A histidine on a loop of the target, peptide-methionine (R)-S-oxide reductase from Cicadomorpha, met two helices of a 65-residue minibinder at once. In the starting model, binder helix 2 also ran past a tyrosine and an arginine of the target, while the binder's C-terminus reached a tryptophan. All structures and outcomes were computed rather than measured, with each effect judged by comparing predicted interfaces.

Target sequence: MSDTKDKKSELKKRLTPLQYHVTQEKGTERAYSGKFYKCTDAGTYSCVVCDIPLFNSDTKFESHCGWPAFNDVLDQGKVKLTKDTSNGMIRTEVTCSNCGAHLGHVFNDGPPPKRKRFCINSASLNFHPANETQEKPN

Starting binder: GMTIEEAADEFQRRMERRGAEPEVTRDAREDFERNLRRQLRRKGSLSEREIRRLIRRQADRIGQQ

Computed backbone of the complex, before any changes:
């Protein structure tokens, strides 16, 4: 009880209300409102809660659905897929396997050949630009 | 044929019939117009049938998360 309340309080201090609502309460940000919807920069998207890497910018595509979309994850073991029957729909929820943060849902209507569309809330993601560390060790 | 404004008007009406909030509808309409202009640049022209298909496909994906 107290450990759970302490973690909730710490997350509320660290996360914005929207980030908390999305990741901890299975919320969905308003379509088109997310900062990564139009992002085309090269880099890696990580969990906003625990910062493990989840998606590479190379898998991001324009879905026109109102949320960032990826056709693949970096590592299948970094996400957990769960049947979601809420809201009168049958969907597949995507969560961070490390910390349980809600990320979004995955659909089978993505572009070939993978045909996957990971439809992910911007508020569940951090972004790390690819060019921050480009130099090899001397 | 169908103008960009006429296509965007039809797209907007479809979003409104689906119950989309006004702010979402405005953003979705702008996104649709950009997509339509991009398709026109790539292909030179689009038939009315192709434009209506784009309207349906894009509108059907909105609200899926």
């Amino acid at each position: 009880m107290s450990d759970t309340k302490d973690k909730k309080s710490e997350l509320k201090k660290r996360l914005t209300p929207l980030q908390y609502h999305v990741t901890q309460e299975k919320g969905t940000e308003r379509a088109y409102s997310g900062k990564f919807y139009k992002c085309t920069d090269a880099g890696t998207y990580s969990c906003v809660v625990c910062d493990i890497p989840l998606f590479n910018s190379d898998t991001k595509f324009e879905s026109h659905c109102g949320w960032p979309a990826f056709n693949d994850v970096l590592d299948q073991g970094k996400v957990k897929l769960t049947k979601d029957t809420s809201n009168g729909m049958i969907r597949t929820e995507v969560t961070c396997s490390n910390c349980g943060a809600h990320l979004g849902h995955v659909f089978n209507d993505g572009p070939p050949p993978k045909r996957k569309r990971f439809c992910i809330n911007s508020a569940s993601l951090n972004f790390h630009p690819a060019n921050e560390t480009q130099e090899k060790p001397n | 044929g169908m103008t960009i404004e006429e296509a965007a008007d039809e797209f907007q009406r479809r979003m409104e019939r689906r119950g989309a909030e006004p702010e979402v509808t405005r953003d979705a309409r702008e996104d649709f117009e950009r997509n339509l202009r991009r398709q026109l640049r790539r292909k030179g022209s689009l038939s009315e049938r192709e434009i209506r298909r784009l309207i349906r496909r894009q509108a059907d994906r909105i609200g899926q998360q």

Each design added one mutation to the parent, meaning the best binder up to that point.

## Design 1: Q65Y

The binder's terminal Gln65 lay against target Thr28, Trp67 and Cys119, and hydrogen-bonded to Asn121 and, through its backbone, to Arg91 and His105. Relative to the parent, Q65Y was predicted to make a poorer binder. The variant could not be placed reliably, so it was only an inference that tyrosine was too bulky for this partly polar site.

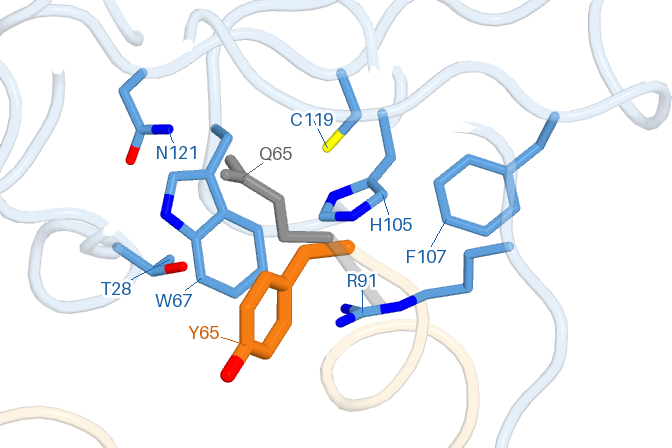
Q65Y with target residues including Thr28, Trp67 and Cys119; the old side chain is gray, the new one orange and the target's residues blue. Here and below, any dashes link polar atoms that lie close in one sampled model; the description keeps to bonds found in a majority of the models.

## Design 2: Q58A

Gln58, on binder helix 3, rested against target His64. For this binder, Q58A hindered predicted binding. No dependable arrangement of the complex emerged, but a methyl group plausibly fell short of the histidine ring that glutamine had reached.

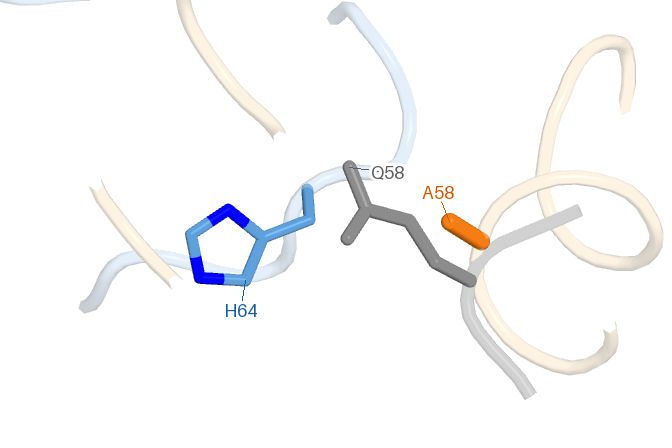
Q58A beside target His64.

## Design 3: N35F

Binder Asn35 touched target His64 from helix 2. As a result of N35F, predicted affinity was lost. The binder's position became uncertain. Although phenylalanine can stack with histidine, its large, nonpolar ring may have fitted poorly here.

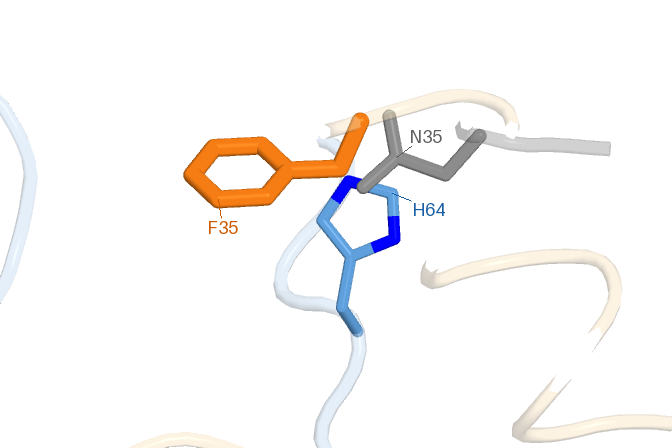
N35F beside target His64.

## Design 4: A28Y

Ala28, on binder helix 2, sat against target Tyr32. A28Y pushed computed binding downward. The model settled on no clear placement, and a likely reason was that the helix passed too close to the target to admit an aromatic ring.

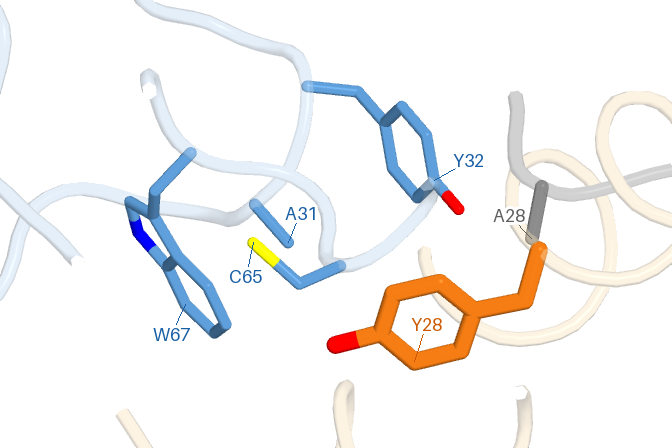
A28Y with target Ala31, Tyr32, Cys65 and Trp67.

## Design 5: E23A

Glu23, on binder helix 2, formed a salt bridge with target Arg30. When E23A was introduced, the modelled complex was about as tight as before, and the parent was retained. Alanine only grazed Arg30, while binder Asp31 gained packing against target His64 and binder Gln65 a hydrogen bond to the backbone of target Cys119. Either the bridge contributed little or these gains offset its loss.

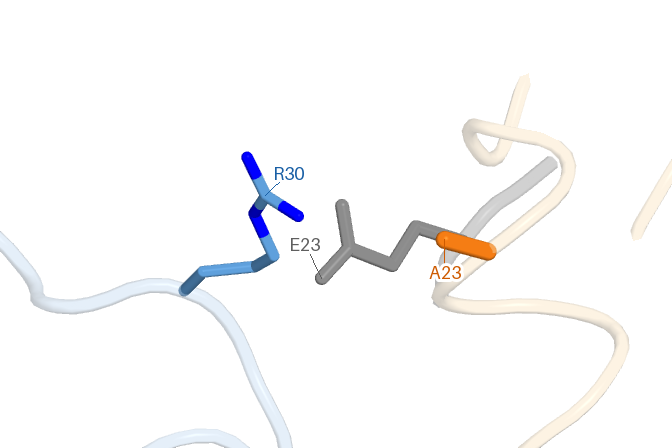
E23A beside target Arg30.

## Design 6: N35H

N35H replaced binder Asn35, next to target His64, with a polar ring. The result was predicted to bind about as well as the parent and was not carried forward. The new histidine kept the contact with His64. Its contrast with phenylalanine suggested that a ring was acceptable if smaller or able to form hydrogen bonds.

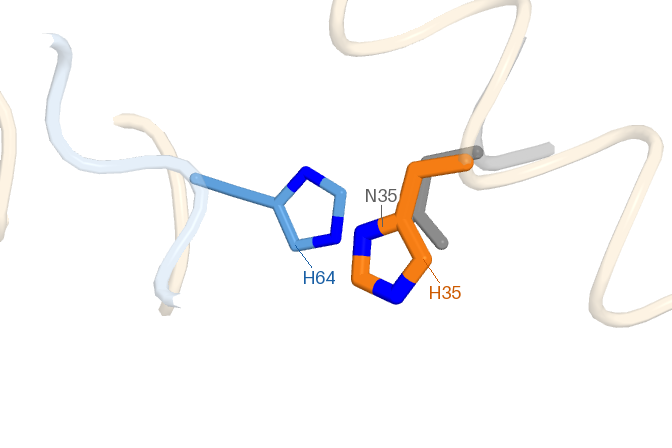
N35H beside target His64.

## Design 7: Q58K

Q58K put a positive charge where the binder's neutral Gln58 had met target His64. The mutation hindered predicted binding and left the docking in doubt. Since lysine is long enough to reach the ring, length alone seemed insufficient at this position.

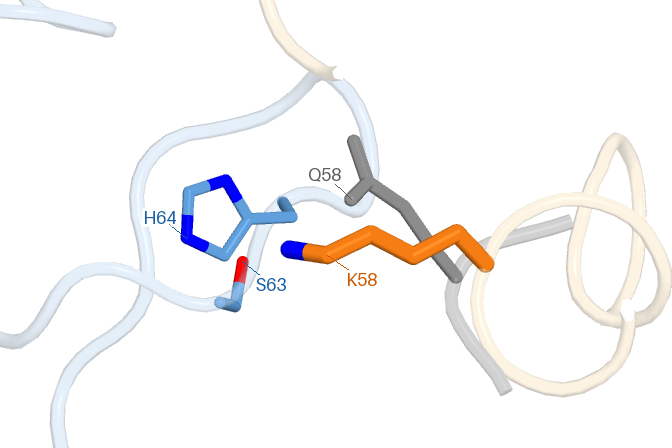
Q58K laid onto the parent's pose, with target Ser63 and His64.

## Design 8: A28D

A28D added a carboxylate to binder Ala28, whose methyl group touched target Tyr32. As a result, a large amount of predicted affinity was lost. No trustworthy contacts could be read, but burying a charge against an aromatic ring would carry a high cost in lost hydration. Together with A28Y, this pointed to a need for a small, nonpolar residue.

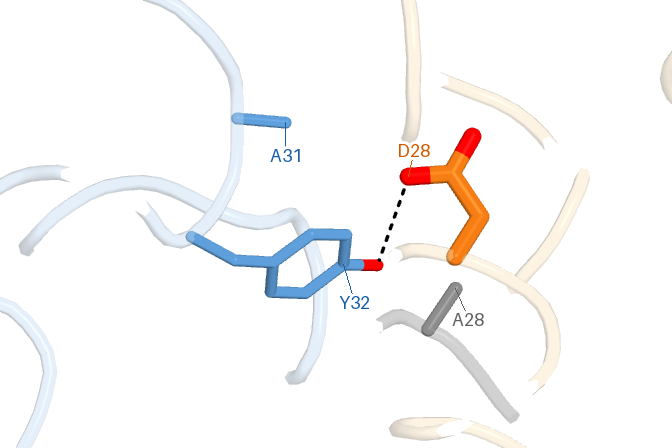
A28D with target Ala31 and Tyr32.

## Design 9: Q64L

Gln64, at the end of binder helix 3, leaned on target Phe107 and hydrogen-bonded to target Arg117. Q64L moved computed binding in neither direction and was not kept. Leucine gave up the hydrogen bond but touched target Met89 as well as Phe107, apparently an even exchange of polar for hydrophobic contact.

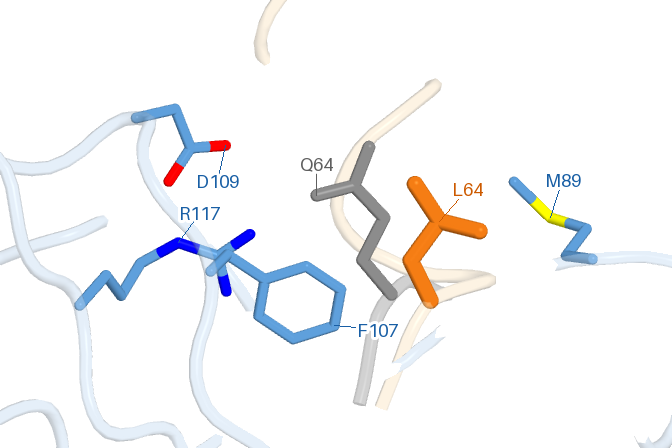
Q64L with target Met89, Phe107, Asp109 and Arg117.

## Design 10: N35D

N35D gave binder Asn35, the neighbor of target His64, a negative charge with little change of shape. With this mutation, the modelled complex was weaker. Aspartate still touched His64 but lay near target Glu62. Repulsion between the two acids probably outweighed a new hydrogen bond from the backbone of binder Gln64 to target Arg117.

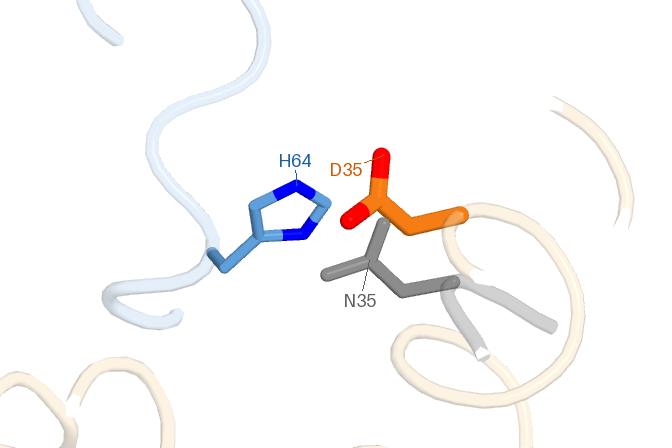
N35D beside target His64.

## Design 11: D31H

Asp31, on binder helix 2, lay against target Tyr32 and hydrogen-bonded to target Tyr37 and His64. Relative to the parent, D31H gave a poorer predicted binder. Its binding geometry was unresolved, but a bulkier imidazole presumably could not serve both hydrogen-bond partners as the compact carboxylate had.

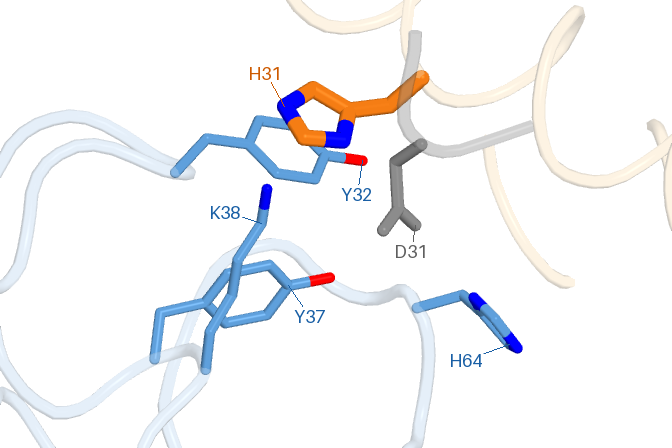
D31H with target Tyr32, Tyr37, Lys38 and His64.

## Design 12: A8L

Ala8, on binder helix 1, had no consistent contact with the target. A8L helped predicted binding, and this design became the parent. Leucine likewise stayed off the target, although binder Asp31 gained packing against target His64. That gain had accompanied E23A without benefit, so the contacts did not explain the result. Leucine may have steadied the binder's own fold.

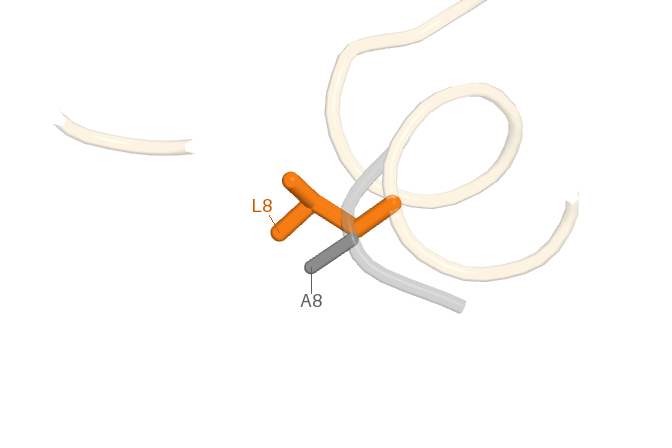
A8L, with no target residue close enough to be drawn.

## Design 13: E23D

E23D shortened binder Glu23, the salt-bridge partner of target Arg30, by one methylene group. Predicted affinity was lost as a result. Aspartate kept the bridge and also pressed against Arg30, so the contacts offered no explanation. Because alanine had been tolerated in the earlier parent, aspartate's low helix propensity was a more plausible cause than its length.

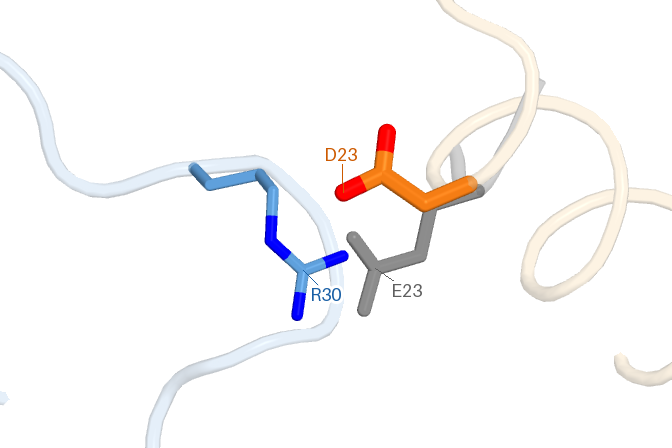
E23D beside target Arg30.

## Design 14: Q58M

Q58M exchanged binder Gln58, alongside target His64, for a nonpolar residue of similar size. This pushed computed binding downward. Methionine still reached His64, and binder Asp31 gained contact with target Tyr37, but binder Gln64 lost contact with target Phe107. With alanine and lysine also disfavored, the glutamine amide itself appeared to matter.

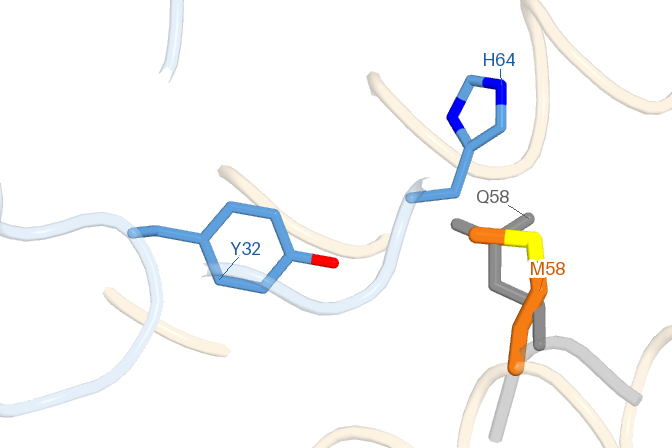
Q58M with target Tyr32 and His64.

## Design 15: D27L

Asp27, on binder helix 2, rested on target Tyr32. When D27L was introduced, the modelled complex was tighter, and the mutation joined A8L in the parent. Leucine kept the contact, probably offering the ring a better hydrophobic partner while also favoring the helix. Binder Glu21 gained a salt bridge to target Arg30, and binder Gln65 gained hydrogen bonds to target His105 and the Cys119 backbone, though binder Arg61 lost contact with target Cys65.

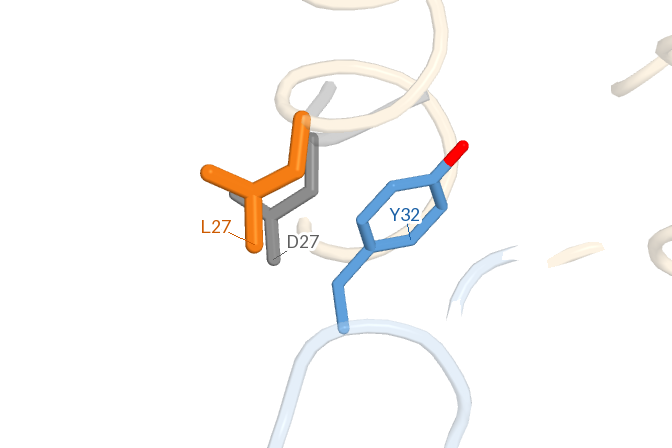
D27L beside target Tyr32.

## Design 16: G63F

Gly63, on binder helix 3, made no lasting contact with the target. For this binder, G63F helped predicted binding and was carried forward. Phenylalanine only brushed target Met89, while binder Arg61 regained its contact with target Cys65. So little direct contact suggested an indirect benefit, perhaps a firmer helix end once the flexible glycine was gone.

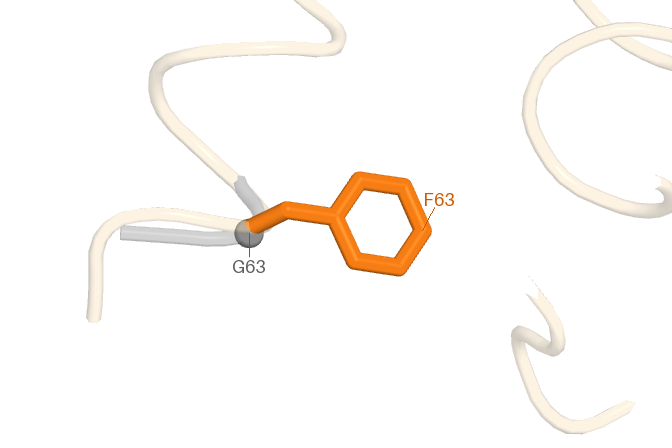
G63F, with no target residue near enough to be shown.

## Design 17: N35K

N35K placed a long, positive side chain where binder Asn35 had touched target His64. As a result, predicted affinity fell sharply. Lysine maintained that contact, but binder Asp31 lost a hydrogen bond to target Tyr32, and binder Arg61 again parted from target Cys65. The added length or charge may have unsettled the neighboring polar network.

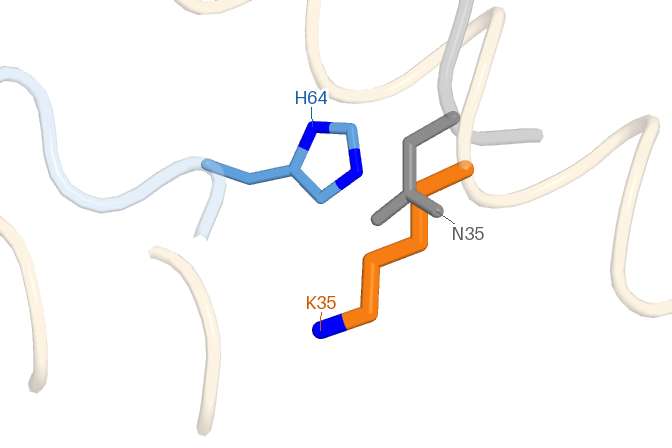
N35K beside target His64.

## Design 18: R34K

Arg34, on binder helix 2, lay near the similarly charged target Lys38. R34K left computed binding essentially where it was, and the parent was retained. Lysine contacted target Glu62 and formed a salt bridge with it. The better charge pairing brought no evident benefit, possibly because water competes well for such bridges.

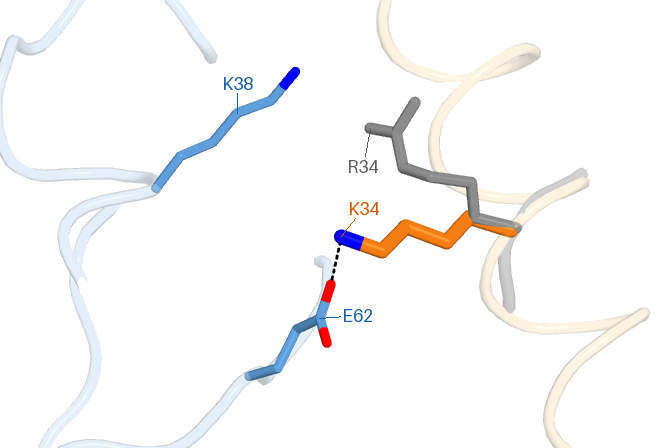
R34K with target Lys38 and Glu62.

## The final binder and the target's preferences

The best design combined A8L, D27L and G63F. It was predicted to bind far better than the starting binder, and its interface was modelled with confidence.

Final binder: GMTIEEALDEFQRRMERRGAEPEVTRLAREDFERNLRRQLRRKGSLSEREIRRLIRRQADRIFQQ

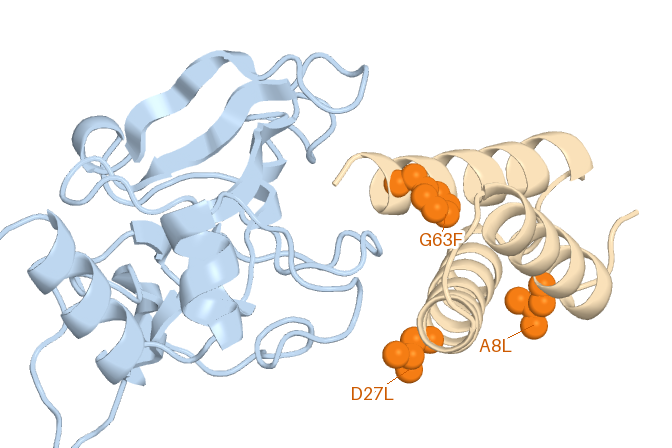
The whole final complex, with the target pale blue, the binder pale orange and the side chains changed by A8L, D27L and G63F as orange spheres.

The predictions favored an interface built around target Tyr32 and His64. The tyrosine was best served by nonpolar partners, a leucine at binder position 27 and a small alanine at 28, with binder Asp31 hydrogen-bonding to target Tyr32, Tyr37 and His64. The histidine preferred neutral, polar neighbors on the binder: asparagine or histidine at 35, and glutamine at 58, which in the final model also bonded to the His64 backbone. Binder Gln65 was favored over tyrosine against target Thr28, Trp67 and Cys119.

Binder Arg38 and Arg61 formed salt bridges with target Glu62 and Asp109, respectively, and binder Ile62 touched target Tyr32 and Cys65, but these positions were not varied. Binder Leu8 and Phe63 were favored despite little or no direct contact, while Ala23, Lys34 and Leu64 were tolerated without gain. On the binder, the predictions argued most strongly against aspartate at 28 and lysine at 35. They also disfavored aspartate at 23, tyrosine at 28, histidine at 31, phenylalanine or aspartate at 35, and every replacement tried for Gln58.